Mutating an antibody Fv against ribosomal protein eL31

The target was eL31, a large ribosomal subunit protein from a Candidatus Lokiarchaeota archaeon, or possibly one domain of it. Its binding site combined strands and loops with the amino terminus, mixing acidic side chains with hydrophobic ones. Nothing here was measured: every structure and every effect on binding is a prediction.

Target sequence: MDERIYTVPLRKVYWTGSKRKRANRAVKEVKQFVDRHMKPDFLLIEQEVNQKIWSRGIEKPPRKLRIRATKNAENLVRVYLAEG

Starting Fv: VH: DVQLQESGPSLVKPSQTLSLTCSVTGDSITNGSWSWIRKFPGNRLEYMGYVSGKGRTYYNPSLKSRISITRDTSKNQYYLDLNSVTTEDTATYYCANLEKGYWGQGTLVTVSA VL: DIVLTQSPATLSVTPGNSVSLSCRASQSISKQLHWYQQKSHESPRLLIKYASESASGIPSRFSGSGSGTDFTLSINSVETEDFGMYFCQQDYKSPITFGGGTKLEIK

Predicted structure:
Amino acid sequence: MDERIYTVPLRKVYWTGSKRKRANRAVKEVKQFVDRHMKPDFLLIEQEVNQKIWSRGIEKPPRKLRIRATKNAENLVRVYLAEG
Amino acid sequence: DVQLQESGPSLVKPSQTLSLTCSVTGDSITNGSWSWIRKFPGNRLEYMGYVSGKGRTYYNPSLKSRISITRDTSKNQYYLDLNSVTTEDTATYYCANLEKGYWGQGTLVTVSA
Amino acid sequence: DIVLTQSPATLSVTPGNSVSLSCRASQSISKQLHWYQQKSHESPRLLIKYASESASGIPSRFSGSGSGTDFTLSINSVETEDFGMYFCQQDYKSPITFGGGTKLEIK
């Protein structure tokens, strides 16, 4: 099993687009980041990741997010929050 | 409701190719990984391989060049071909999506002269 | 290949009592251990995924624990429908492997 820790930069979701969709774009950016780096056949974002992104409301996602991603024997990637 | 159903012959002669079909309803085989697993007499389970939603395949090295797993997304079916069978390939064959917990009912295939 | 060793091979229990089933991996598999139930003439049924997460629709009397090499499936207050075979399965490393099973039978 492949397990990796990433710091996903999310500041770009603040640069363009409606502030009312920032949390949605942040979730999308996390998905795209993991897709680029791990190339999963199937990607699952755990609830704790979504909760962290939305924790200050739709307009104020974190500027970066530290994640732990695991890829199993069938190329399923699950994404968790990393400590720190 | 997701259902997986195996179909194919129940009796195959040694040296022939065992061919099975898994028909999937209620979900698309483009979503996730779709596996073949067999259960030998005596309750031993063996993972045979998968075809992914993106069309990638994996085959257990224990089966090496004997196995092929293919799919037809327009029929929402995927297939198992196991070449050059012997009596040791007698087992109940299941199609499955392990991550989602979907299993077919299983089909017993007997390899006998 | 990662070997999963289940013990005991057979476990006799009176309905209403609680039991624990063991699965040990030949190397660390983190939490990538899943539990199945298979009754006679039925397909395997996913009970517990990722060592401790209950699958959809599974009664709360089933629980899982463990990480690394030692894993346990616990069944509190066994019911008559619980008798059958139990298998563990790892997806940490290819090839995916299954344990040899534990038969849960009426005492």

Numbering runs sequentially along each chain. Antibody residues carry VH or VL, and unprefixed residues belong to the target. At the start, VH faced D41, E74, L44 and L76, while VL met M1, N72, A73 and R78. Each mutant was built on, and compared with, the best design so far, called the working design.

VH S33V seemed, in the prediction, to enhance affinity. The serine had hydrogen-bonded to the backbone of E74. Valine gave up that bond but still rested against E74 and reached L76, probably a good trade beside a leucine. VH Y50 gained contacts with D41, E74 and N75, while VL Y50 and VL E53 let go of R78. This mutant became the working design.

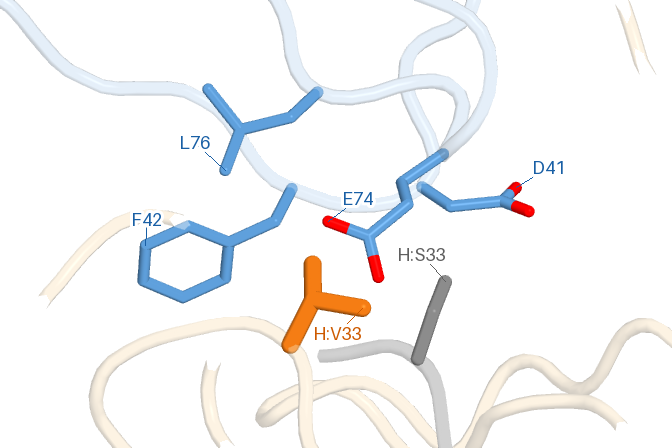
VH S33V beside D41, F42, E74 and L76, with the old side chain gray, the new one orange and target residues blue. Only one of the repeated predictions is pictured each time, with dashes for its possible hydrogen bonds; some don't hold up in repeat predictions, and the text doesn't count them.

It appeared that VH Y50F + VH S52N + VL D91N left predicted affinity far lower. Without a hydroxyl, VH F50 lost the hydrogen bonds to D41, E74 and N75. VH N52 bonded to the side chain of D41 instead of its backbone, and VL N91 lost the bond to N72. VH Y47 also released E74. The thinner polar network probably mattered, though no single mutation could be blamed.

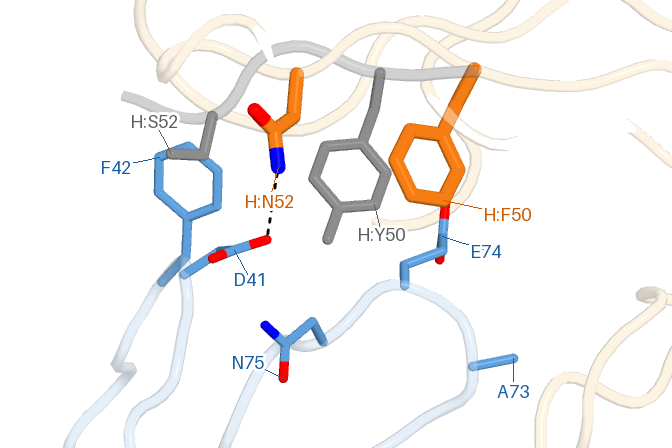
VH Y50F and VH S52N with D41, F42, A73, E74 and N75.

The VH S35Y + VH Y50K mutant's modelled grip was much looser than before. No reliable pose emerged, so there were no new contacts to read. A bulky ring in place of a serine that only grazed E74 may have crowded the site, and lysine removed the tyrosine spanning D41 and E74.

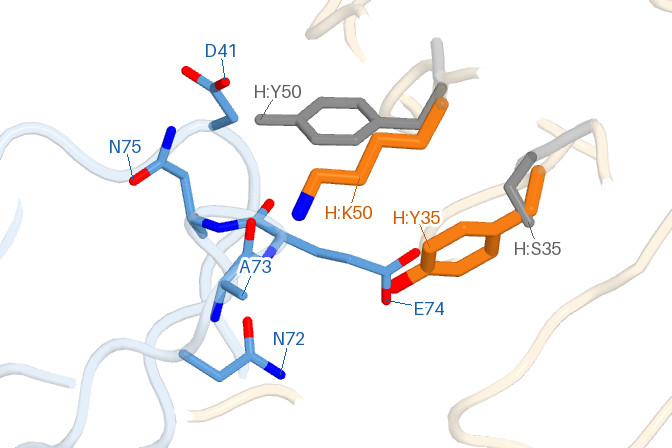
VH S35Y and VH Y50K laid onto the earlier design's pose, near D41, E74 and N75.

For VL Y92W, the predicted call was essentially no change in binding. Tryptophan lay against M1 and kept the backbone-to-backbone hydrogen bond, just as tyrosine had. The larger ring apparently added nothing, so tyrosine stayed.

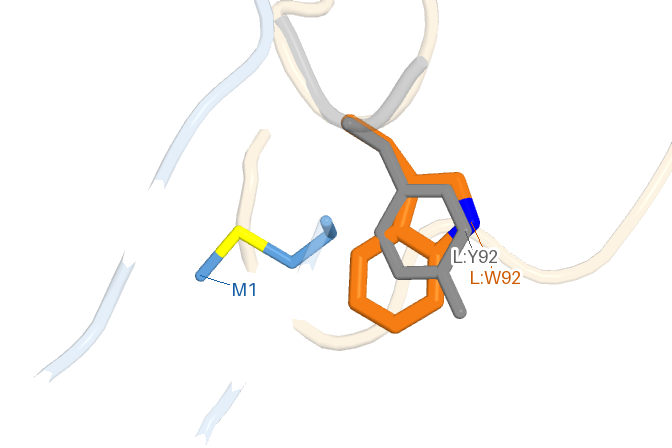
VL Y92W next to M1.

Our model estimated that VH V33N + VH G53F diminished binding. Asparagine restored the bond to the E74 backbone but gave up valine's packing on E74 and L76. Phenylalanine met D41 and F42 where glycine had hardly reached, while neighboring VH S52 lost its bond to the D41 backbone. Either mutation could have carried the cost.

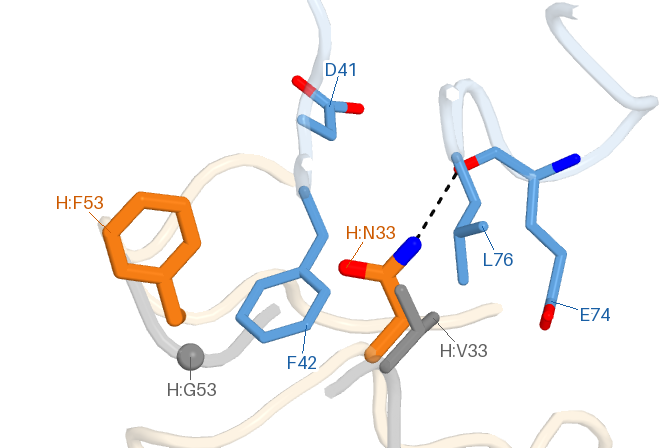
VH V33N and VH G53F among D41, F42, E74 and L76.

VH S52L + VH L98Y + VL Y92R seemed to cut predicted affinity sharply. The complex could not be placed with confidence. The mutations removed a hydroxyl at D41, enlarged a residue near E74 and replaced the ring against M1 with a charged chain, but their effects could not be separated.

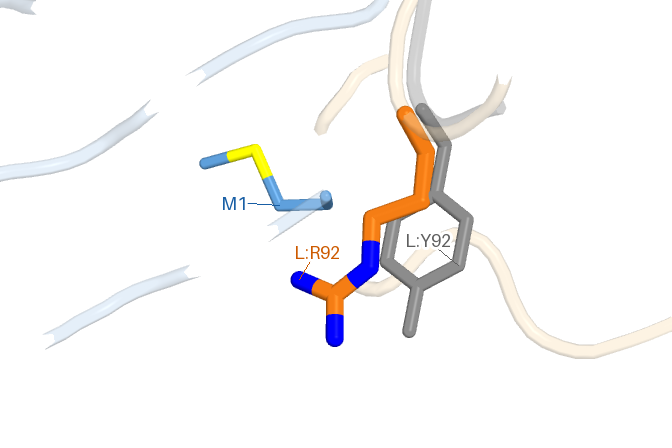
VL Y92R laid onto the earlier design's pose, beside M1.

It appeared that VL Y92W + VL K93F left computed affinity lower. Tryptophan held M1 and reached D2, while phenylalanine only brushed M1 and A73. VH S35 gained a bond to E74, but VL Q32 left M1, and bonds from VH Y50 to N75 and VH S52 to D41 disappeared. Since VL Y92W alone had been neutral, VL K93F or the pairing was the likely cause.

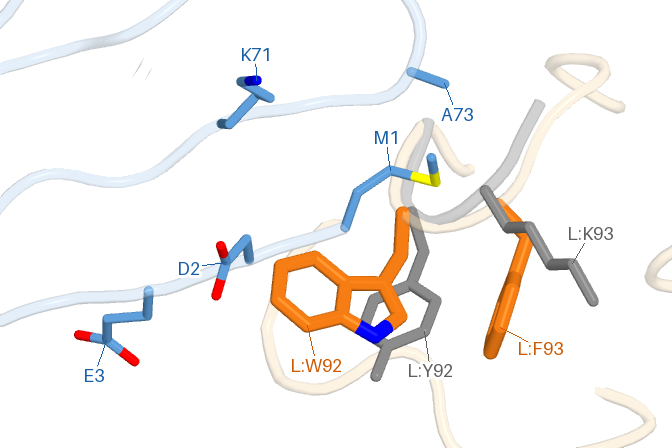
VL Y92W and VL K93F with M1, D2 and A73.

The VH N31V + VH K54R mutant's predicted grip was tighter than before. Both old residues had been at the fringe of the working design's interface. Valine now packed against F42, a natural partner for a nonpolar group. Arginine, whose broad tip can donate several hydrogen bonds, formed a salt bridge with D35, bonded to the P40 backbone and lay against D41. VL Y50 regained R78, though VH V33 slipped off L76. Both mutations were carried forward, their separate shares unknown.

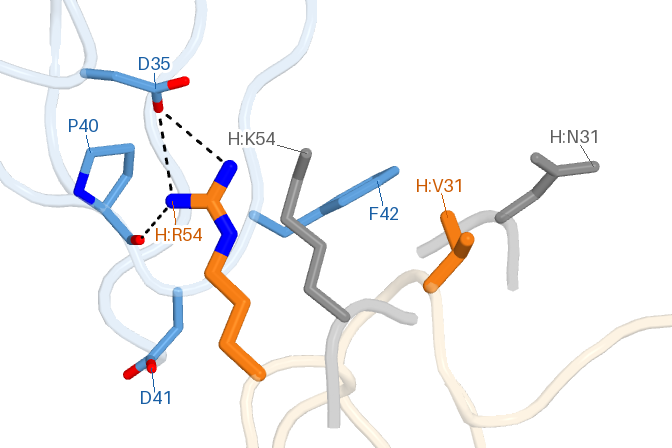
VH N31V and VH K54R with D35, P40, D41 and F42.

The predicted call on VH T30M + VL I96V was about the same binding. Neither residue at VH 30 touched the target steadily, and the shorter valine drew back from A73 and E74. A new salt bridge between VH E99 and R78 may have offset lost hydrogen bonds to D41 and A73. The working design was unchanged.

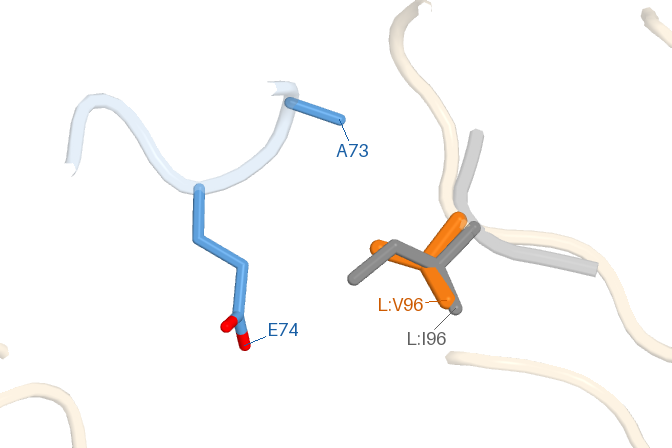
VL I96V near A73 and E74.

Our model estimated that VH G32S + VH S35A + VL I96V boosted binding. The new residues only skimmed F42, A73 and E74, so their own contacts did not explain it. Nearby, VH V33 recovered L76, VH S52 switched back to the D41 backbone and VH R54 moved from D41 onto F42. The mutations may have subtly reseated the loops, and all entered the working design.

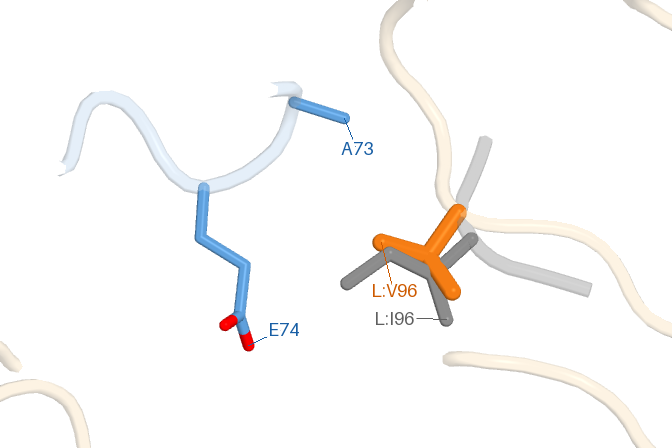
VL I96V with A73 and E74.

VH V33P + VH A35S + VH R54K seemed to reduce modelled affinity greatly. Proline touched F42 and E74 but not L76, and serine stayed marginal. Lysine kept the positive charge yet held none of arginine's contacts with D35, P40 and F42. VH Y50 and VH S52 also lost contacts with D41. Two mutations reversed parts of earlier gains, but proline could also have distorted its loop.

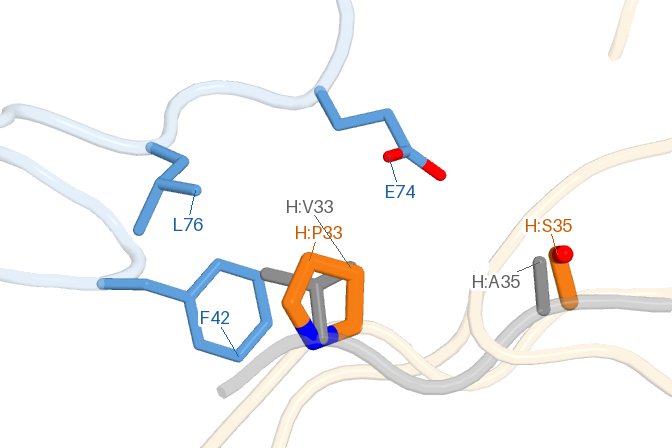
VH V33P and VH A35S near F42, E74 and L76.

It appeared that VH S52R left predicted affinity much lower. Arginine preserved serine's contacts with D41 and even added a salt bridge. However, VH R54 lost D35, P40 and F42. The long, positive newcomer probably crowded or repelled its neighbor, costing more than the new ion pair returned.

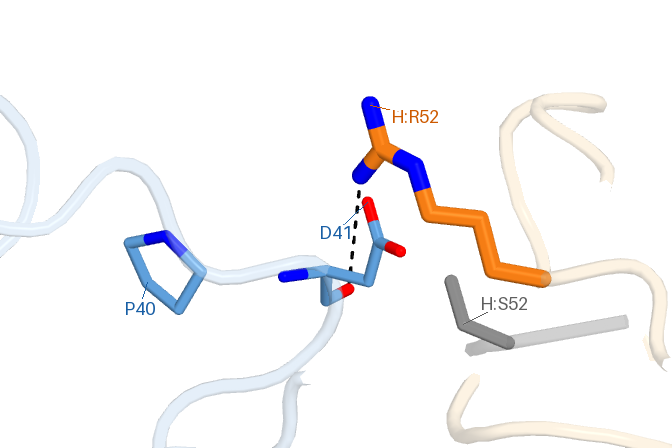
VH S52R beside P40 and D41.

The VH S32V mutant's computed grip was far looser than before. Valine packed on F42, which serine had only grazed, but VH R54 lost F42, VH V33 lost L76 and VH S52 lost its bond to the D41 backbone. Extra bulk here plausibly pushed the surrounding residues out of position.

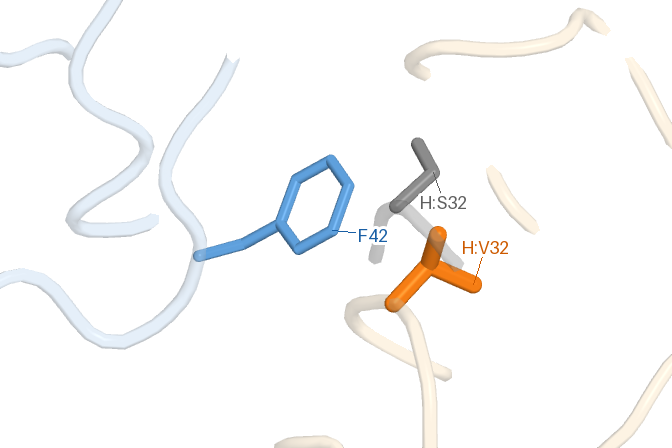
VH S32V against F42.

For VH S52Y + VL Y92F, the predicted call was greatly reduced binding. VH Y52 touched D41 without bonding to its backbone, and neighbors lost packing on D41, F42 and L76. VL F92 kept the contacts with M1. That made the bulk at VH 52 the likelier cause, in keeping with the arginine result.

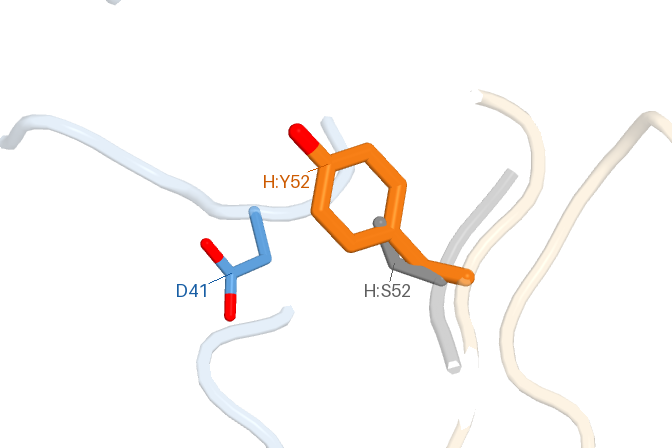
VH S52Y next to D41.

Our model estimated that VH Y50R + VL Q32T + VL K93V diminished binding. Arginine formed a salt bridge with D41 and bonded to the backbones of A73 and E74, but lacked tyrosine's packing on D41. Threonine still touched M1, and valine remained peripheral. These contacts offered no clear explanation for the drop.

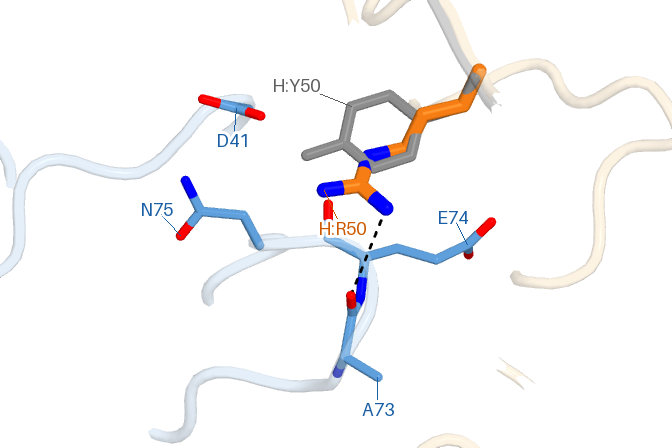
VH Y50R among D41, A73, E74 and N75.

VH S32N + VH G53V + VH E99N seemed to weaken predicted affinity severely. VH N32 pressed on F42, and VH V53 hardly touched D41. The shorter, neutral VH N99 kept L76 but lost L44 and the salt bridge glutamate had been making with R78. As with VH S32V, VH V33 left L76 and VH S52 left the D41 backbone, so crowding may have compounded the lost charge.

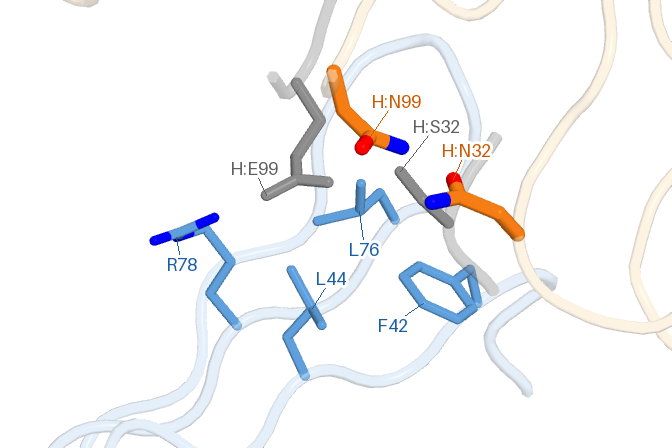
VH S32N and VH E99N with F42, L44, L76 and R78.

It appeared that VH Y50I + VL Y92R left modelled affinity far lower. Isoleucine still packed on E74 but could not hydrogen-bond there, and it lost D41 altogether. Arginine abandoned M1 for a salt bridge with D2. Packing on L76 by VH V33 and on F42 by VH R54 also went. Losing both tyrosines probably outweighed the new ion pair.

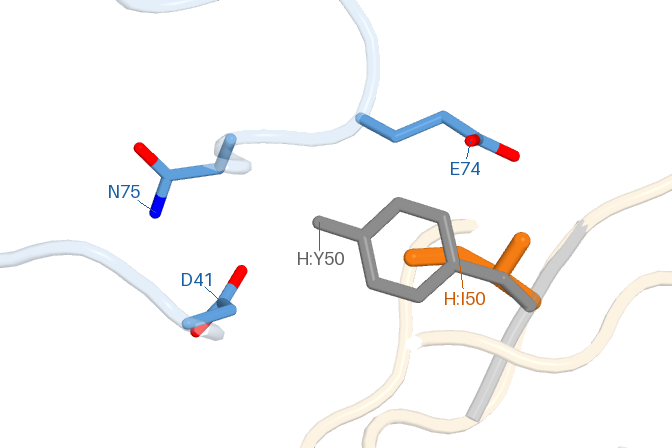
VH Y50I near D41, E74 and N75.

The best design carried VH N31V + VH G32S + VH S33V + VH S35A + VH K54R + VL I96V. It was predicted to bind far better than the start, with a confidently modelled interface.

Final Fv: VH: DVQLQESGPSLVKPSQTLSLTCSVTGDSITVSVWAWIRKFPGNRLEYMGYVSGRGRTYYNPSLKSRISITRDTSKNQYYLDLNSVTTEDTATYYCANLEKGYWGQGTLVTVSA VL: DIVLTQSPATLSVTPGNSVSLSCRASQSISKQLHWYQQKSHESPRLLIKYASESASGIPSRFSGSGSGTDFTLSINSVETEDFGMYFCQQDYKSPVTFGGGTKLEIK

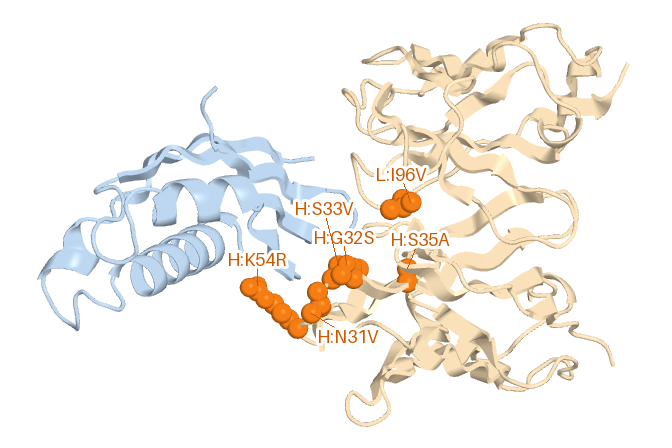
The whole final complex, with the target pale blue, the binder pale orange and side chains that differ from the start as orange spheres.

Against this target, the predictions favored a hydrogen-bonding center with compact hydrophobic contacts around it. At the center, that meant tyrosine at VH 50 spanning D41 and E74, a small serine at VH 52 for the D41 backbone, and the untested VH Y47 and VH R56 holding E74 and D41. Around it, they favored valine at VH 33 for E74 and L76, valine at VH 31 for F42, arginine at VH 54 for D35 and P40, and glutamate at VH 99 for L44, L76 and R78. The light chain contributed aspartate at VL 91 for N72 and an aromatic ring at VL 92 for M1. Many of these preferences rest on combined mutants, so they are less certain than the single-mutation results.

The predictions disfavored anything larger than serine at VH 32 or VH 52, and every mutant that replaced VH Y50 or VH G53 fared worse, though always alongside other mutations. Above all, they argued against adding a salt bridge or hydrophobic contact at the price of dislodging well-placed neighbors.